Reading an antibody interface on a lamin tail domain, mutant by mutant

The surface this antibody covers is mostly loop: one stretch rich in proline and glycine, another near the C-terminus that mixes valines with charged residues, and some strand alongside. It belongs to a lamin tail domain-containing protein from Mycolicibacterium. All structures and binding effects here are computed, and none is measured.

The target sequence, possibly one domain of the protein: MGAAYLERALINPVGPDPGHEAVVIGNRATTAVSLHGWRLVDRNGRESKLDAELAAGASAVIVLDGSGVQLGNSGGNLLLVDDRGTQVDSVTYSRIDADVVDRYVRFQR

The starting antibody Fv: VH: EVQLQESGPSLVKPSQTLSLTCSVTGDSITDDTWSWIRKFPGNKLEYMGYIFHLDNTDYHPSLKSRISITRDTSKNQHYLQLSSVTTEDTATYYCANGGGQYWGEGTLVTVSA VL: DIVLTQSPATLSVTPGDSVSLSCRASQSVGKKLHWYQQKSHESPRLLIKYASTLESGIPSRFSGSGSGTDFTLSINSVETEDFGMYFCQQYYSLTLTFGGGTKLEIK

Computed backbone of the complex, before any changes:
Amino acid sequence: MGAAYLERALINPVGPDPGHEAVVIGNRATTAVSLHGWRLVDRNGRESKLDAELAAGASAVIVLDGSGVQLGNSGGNLLLVDDRGTQVDSVTYSRIDADVVDRYVRFQR
Amino acid sequence: EVQLQESGPSLVKPSQTLSLTCSVTGDSITDDTWSWIRKFPGNKLEYMGYIFHLDNTDYHPSLKSRISITRDTSKNQHYLQLSSVTTEDTATYYCANGGGQYWGEGTLVTVSA
Amino acid sequence: DIVLTQSPATLSVTPGDSVSLSCRASQSVGKKLHWYQQKSHESPRLLIKYASTLESGIPSRFSGSGSGTDFTLSINSVETEDFGMYFCQQYYSLTLTFGGGTKLEIK
């Protein structure tokens, strides 16, 4: 169970998806975590590179600009991969989750 | 249960800045988009703009030079400022979440000399 | 701006009638279109989201259909509490816009 985890996502935002979709990554550790060199990977293998610092207990909003990960409207999955290529977290989201307009949806575990 | 309430002056003079507050209870404003909409006499609705993650904003182009939407997450409030008002800005002003599920009661603002 | 044209401007009906309200977009908005009801002295109330999904708590006599540029709100068997204004609203573009509205009134 890694310190950094996939917390929630804005899957069906108000406005066009690029620049308006987002993923929130949390740090459950009592120490800071660097996401430098980490990445998000979607079900189609698209990747978004990360470069954020997370203080203990903090969260970061990762804006998806459309050049990497895209959150599908019919459901999907999302991986958090560290700078060594290790899968740190994996989540799925349903079509029902993707139909929630303009609110963050917590990933089910 | 999420509730929104607009507050601010009901009368503003031309050329002044209109300032309104939206107070949100029952949920945190951090995770949603928060918007301002106005209804003119004659039942025409205008989506003025919204604020979303990382304090990014999108404004209606006709208002862009004189609108500011901001928020204070510690007070769970978001704000509208509209500068250089004229009588054509007389409307009922609503705050709402971006998905349109929750609306304030609306507040009539009259711009009159 | 994406212009939403609603028709008719006014629709006069008797309770029990079934009606359809039209919203046409000046360019495709996909399914990113909401329908709202607004009664006198009330705030707008979301009825249909994402073109066809009924909002929680909204009676099943309301339904929405369409995609792209042509959208319809249907009310099967209008009830007395349904009279008022109906607006469509697109959120496809960064400049969100409303239609001009349809007034549903008692005949």

Numbering runs sequentially along each chain, without an antibody scheme. At the start, heavy-chain D27 and D31 pair with target R103 and R8, while residues from both chains surround target V14. Each mutant is built on and compared with the current lead, initially this Fv.

Introduced into the current lead, heavy-chain G98H and G99K produce a large predicted loss in binding. Both CDR-H3 glycines graze target V14 and D102, with G99 also near V101, and the mutant has no reliable pose. There may be too little room for big side chains, though neither change is tested alone.

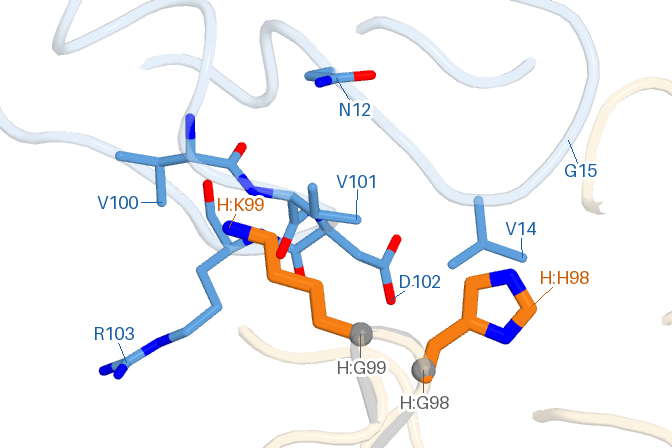
Heavy-chain G98H and G99K overlaid on the lead's pose near target V14, V101 and D102, with old side chains gray, new ones orange and target residues blue. Throughout, dashed lines are the polar contacts of just the one model drawn; the text goes by what most predictions agree on, which may be fewer bonds.

Bottom line on light-chain Y91D: improved predicted binding, making this the current lead. The CDR-L3 aspartate keeps the tyrosine's packing on target V14 and its backbone-to-backbone hydrogen bond with G15, but gives up V101. Elsewhere, heavy-chain Q101 gains a hydrogen bond to the target V101 backbone, light-chain Y50 gains one to target N12, and heavy-chain Y50 packs against target H20. Heavy-chain D58 loses its bond to target H20, and light-chain K32 its salt bridge to target D17. Removing the ring may let the interface settle differently.

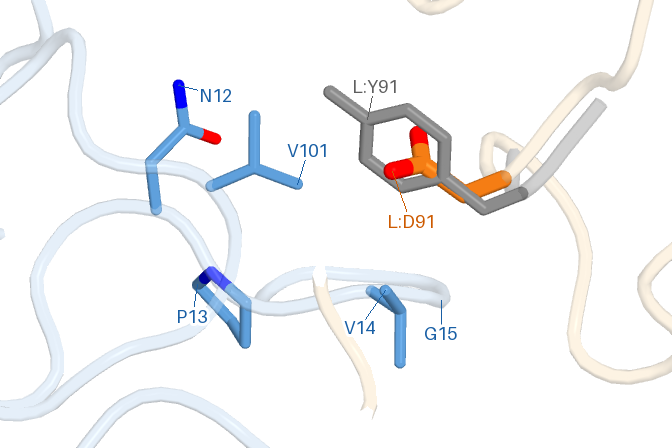
Light-chain Y91D beside target V14, G15 and V101.

Heavy-chain D27Q with F52Y is expected to lower affinity sharply. In the lead, D27 forms a salt bridge with target R103 and F52 rests against target H20; the mutant cannot be placed with confidence. Either the lost charge or the added hydroxyl could be responsible.

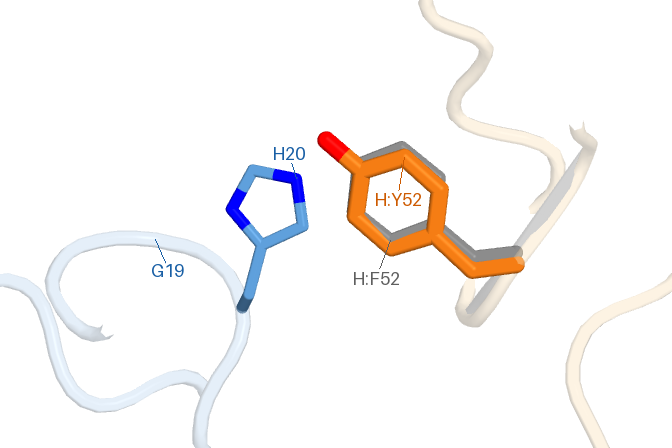
Heavy-chain F52Y beside target G19 and H20.

For this binder, heavy-chain D31S badly hinders predicted binding. The CDR-H1 aspartate pairs with target R8 and packs against Y104, whereas serine yields no dependable pose. Being shorter and neutral, it presumably cannot replace that salt bridge.

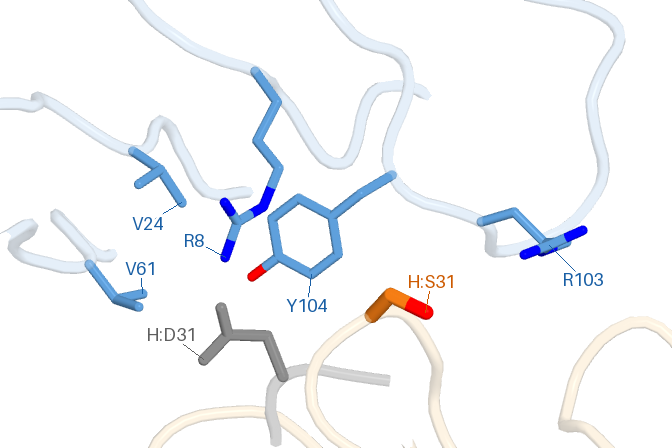
Heavy-chain D31S overlaid on the lead's pose near target R8 and Y104.

Light-chain K32R produces a steep drop in computed binding. The CDR-L1 lysine hydrogen-bonds to the backbone of target P13 and G15, and with arginine the pose becomes uncertain. The charge is unchanged, so the broad, flat guanidinium probably suits this loop less well than a compact amine.

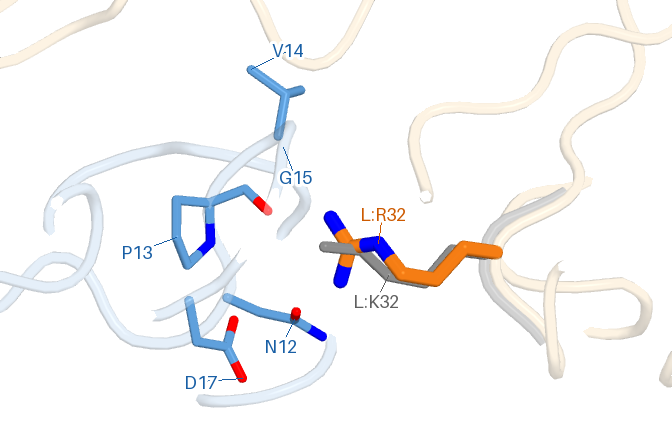
Light-chain K32R overlaid on the lead's pose near target P13, G15 and D17.

The verdict on heavy-chain Y50F is much poorer predicted binding. This CDR-H2 tyrosine lies against target V14 and H20, and no trustworthy pose survives removal of its hydroxyl. Phenylalanine should offer similar packing, so the contacts do not explain the loss.

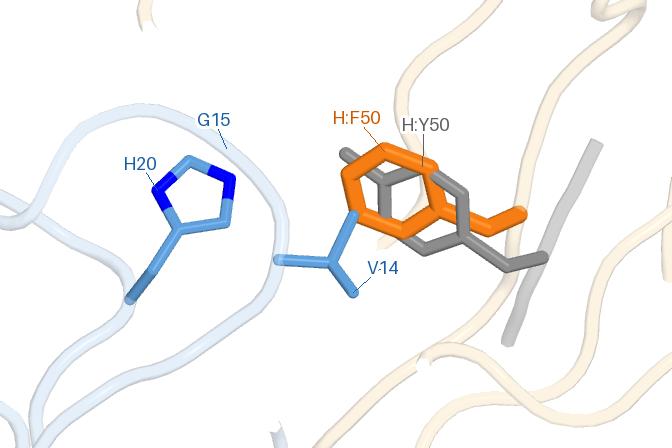
Heavy-chain Y50F beside target V14 and H20.

Heavy-chain G99Y with light-chain D91I is expected to weaken affinity greatly. The glycine skims target V101 and D102, while the aspartate holds V14 and the G15 backbone. The mutant has no convincing pose. Crowding at the glycine is again plausible, but the branched, nonpolar isoleucine could also be the problem.

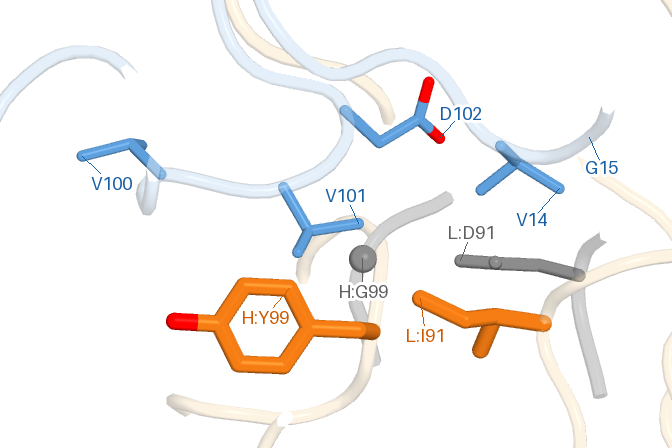
Light-chain D91I and heavy-chain G99Y near target V14, G15, V101 and D102.

Heavy-chain Y50I hinders modelled binding severely. The tyrosine's packing on target V14 and H20 gives way to an unresolved pose. Taken with the phenylalanine result, this suggests that hydrophobic bulk is not enough and that ring and hydroxyl may be needed together.

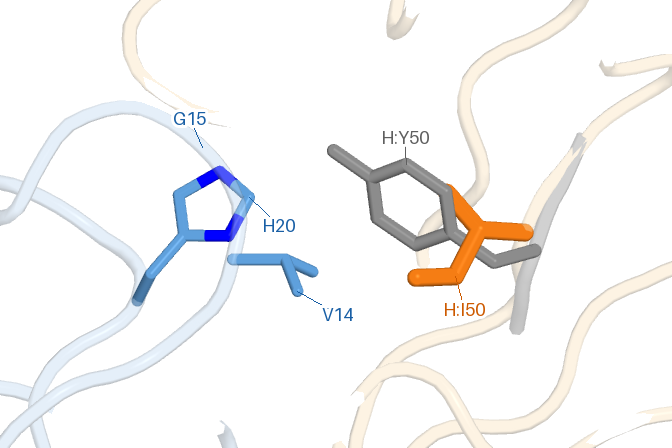
Heavy-chain Y50I overlaid on the lead's pose near target V14 and H20.

Introduced into the current lead, heavy-chain L54K produces essentially no net change in predicted binding and is not kept. The CDR-H2 leucine only brushes target V63, while lysine packs against it, presumably through its hydrocarbon stem. An extra contact need not bring a benefit.

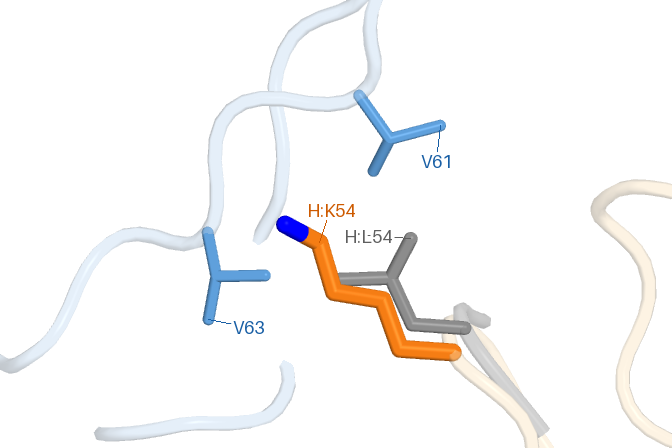
Heavy-chain L54K beside target V61 and V63.

Bottom line on heavy-chain H53Y: far weaker predicted binding. The histidine hydrogen-bonds to the target H20 backbone and nestles against H20, V61 and V63. Tyrosine gives no reliable pose, perhaps because it is larger and lacks the ring nitrogen that can make that bond.

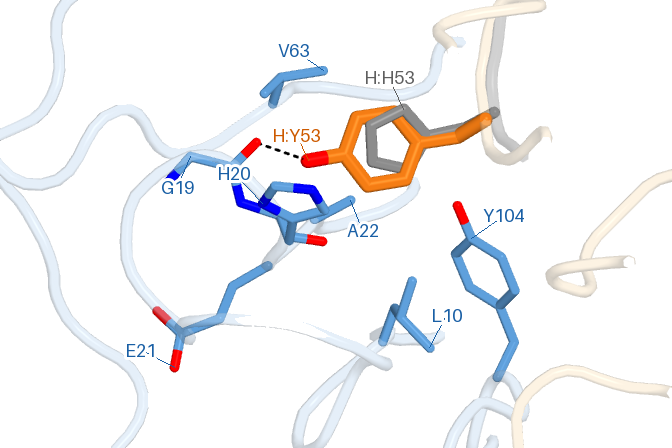
Heavy-chain H53Y near target H20, A22 and V63.

Light-chain D91E is expected to cut affinity substantially. Aspartate sits against target V14 and bonds to G15 through its backbone, but with glutamate the complex is not confidently modelled. Negative charge alone is evidently insufficient, and a short side chain seems to matter.

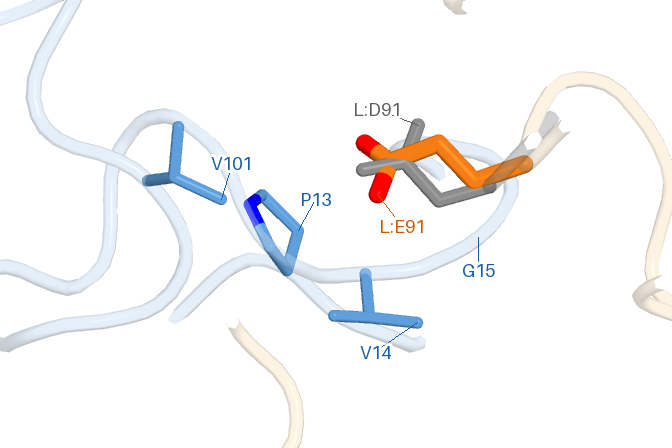
Light-chain D91E beside target V14 and G15.

For this binder, heavy-chain D31N strongly hinders predicted binding. Asparagine nearly matches the shape of the aspartate that meets target R8 and Y104, yet gives no secure pose. Alongside the serine result, this points to the charge facing R8 as the important feature.

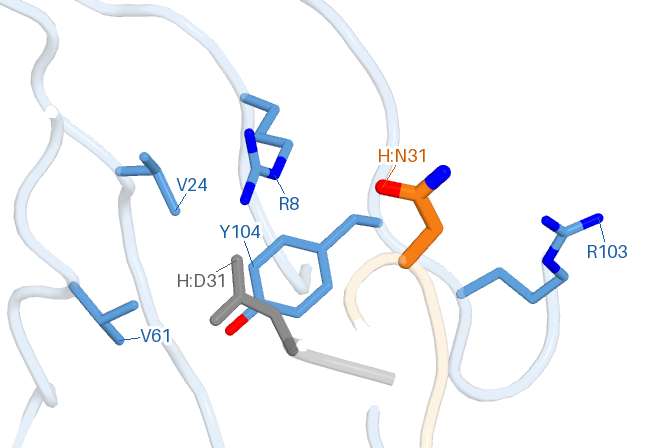
Heavy-chain D31N overlaid on the lead's pose near target R8 and Y104.

Together, light-chain Y50F and L94R produce a gain in predicted binding, and both enter the current lead. In CDR-L2, phenylalanine drops the hydrogen bond to target N12, keeps the packing on N12, D99 and V101, and adds V100. In CDR-L3, arginine lies against target P16 as leucine did. A nonpolar ring may suit the valines, but the credit cannot be divided between the changes.

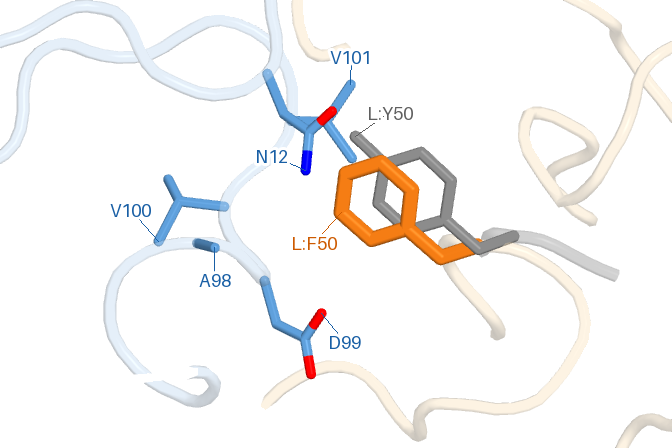
Light-chain Y50F beside target N12, D99, V100 and V101.

The verdict on heavy-chain D32E is stronger predicted binding, so it joins the current lead. By now the CDR-H1 aspartate is salt-bridged to target R103. Glutamate instead packs against R103 and Y104 and hydrogen-bonds to the Y104 backbone. Heavy-chain D27 regains its bridge to target R103, while light-chain R94 leaves target P16. The extra methylene seems to give the reach for a new role, leaving the arginine to a neighboring acid.

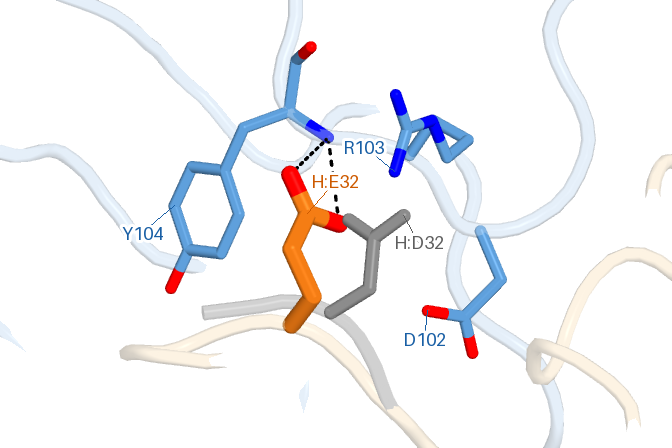
Heavy-chain D32E beside target R103 and Y104.

Light-chain S93D is expected to leave affinity about the same and is not carried forward. Serine and aspartate both merely graze target G15 and P16, so the added charge probably has little to act on.

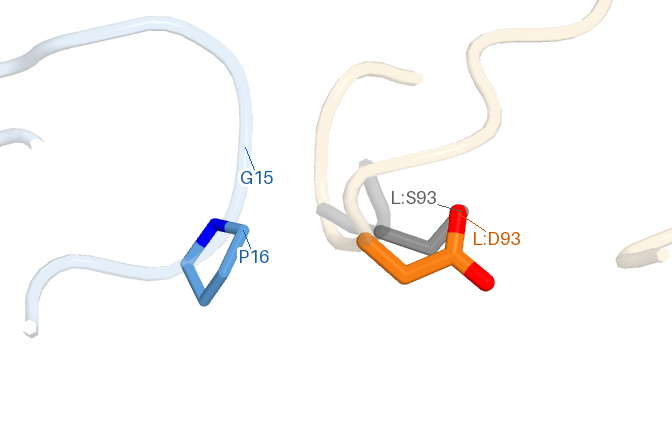
Light-chain S93D beside target G15 and P16.

Light-chain Y92L with L96I hinders computed binding heavily. Position 92 loses its faint touch on target G15 while still skimming P16, and position 96 largely withdraws from target V14. Heavy-chain T33 gains packing on target V14, light-chain K32 bridges to target D17, and light-chain D91 adds a bond to the target G15 backbone. However, heavy-chain D31 leaves target V61, and heavy-chain E32 loses its packing on target R103 and its bond to the Y104 backbone. The effects seem to spread across both chains, with neither change isolated.

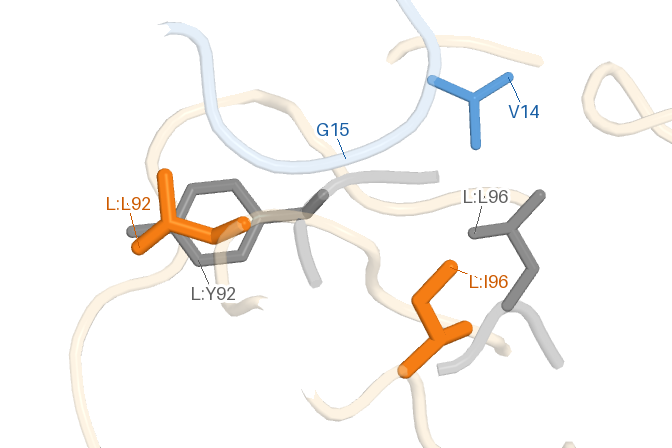
Light-chain L96I and Y92L beside target V14 and G15.

Introduced into the current lead, heavy-chain Q101M produces a large loss in predicted binding. The CDR-H3 glutamine hydrogen-bonds to the target V101 backbone, while methionine makes no lasting contact. Heavy-chain D31 and E32 also lose their packing on target V61 and R103, respectively. The amide likely provides an anchor that a thioether of similar length cannot.

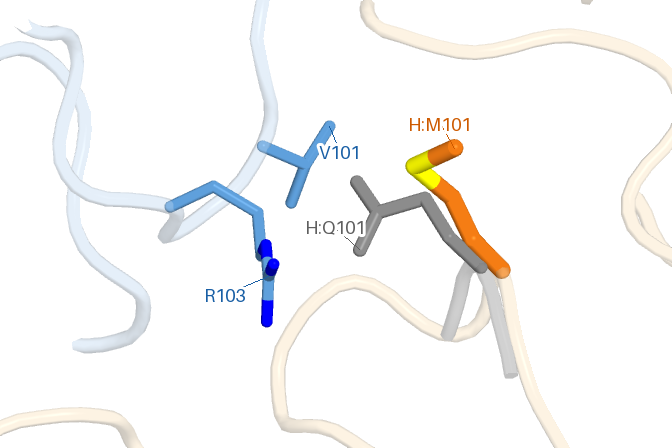
Heavy-chain Q101M beside target V101 and R103.

Bottom line on heavy-chain G98Q with light-chain L96Y: much poorer predicted binding. The glycine grazes target V14 and D102, the leucine packs on V14, and the mutant has no dependable pose. Both changes add bulk near the same valine, so crowding by either is plausible.

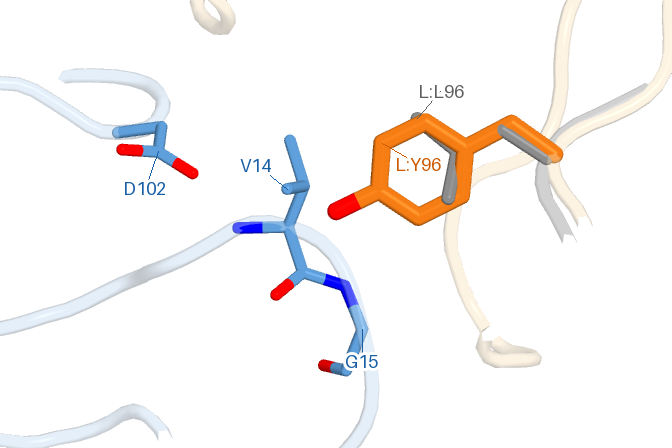
Light-chain L96Y overlaid on the lead's pose near target V14 and G15.

The best design overall carries heavy-chain D32E with light-chain Y50F, Y91D and L94R. It is predicted to bind far better than the starting Fv, with a confidently modelled interface.

The final sequence: VH: EVQLQESGPSLVKPSQTLSLTCSVTGDSITDETWSWIRKFPGNKLEYMGYIFHLDNTDYHPSLKSRISITRDTSKNQHYLQLSSVTTEDTATYYCANGGGQYWGEGTLVTVSA VL: DIVLTQSPATLSVTPGDSVSLSCRASQSVGKKLHWYQQKSHESPRLLIKFASTLESGIPSRFSGSGSGTDFTLSINSVETEDFGMYFCQQDYSRTLTFGGGTKLEIK

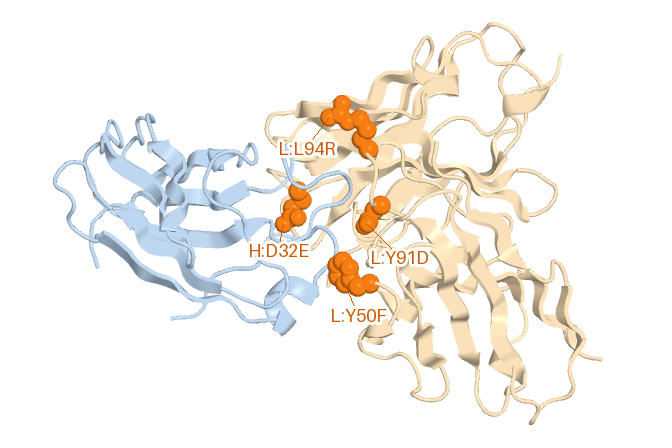
The final complex, with the target pale blue, the binder pale orange and side chains that differ from the start as orange spheres.

Facing target R8, R103 and Y104, the predictions favor an acidic CDR-H1: aspartate at heavy-chain 31, the longer glutamate at 32 and, less certainly, aspartate at 27. Around target V14 and H20, they favor heavy-chain Y50 with its hydroxyl, heavy-chain H53 and a short aspartate at light-chain 91, with light-chain L96 retained for packing. The target's backbone is best served by lysine at light-chain 32 and glutamine at heavy-chain 101. Phenylalanine at light-chain 50 appears to suit target V100 and V101, though it is only tested in a pair.

The predictions argue against neutralizing heavy-chain D31 or lengthening light-chain D91. Paired changes also caution against enlarging heavy-chain G98 and G99. Heavy-chain 54 and light-chain 93 tolerate the changes tried, but at the main contacts even a conservative swap can carry a large predicted cost.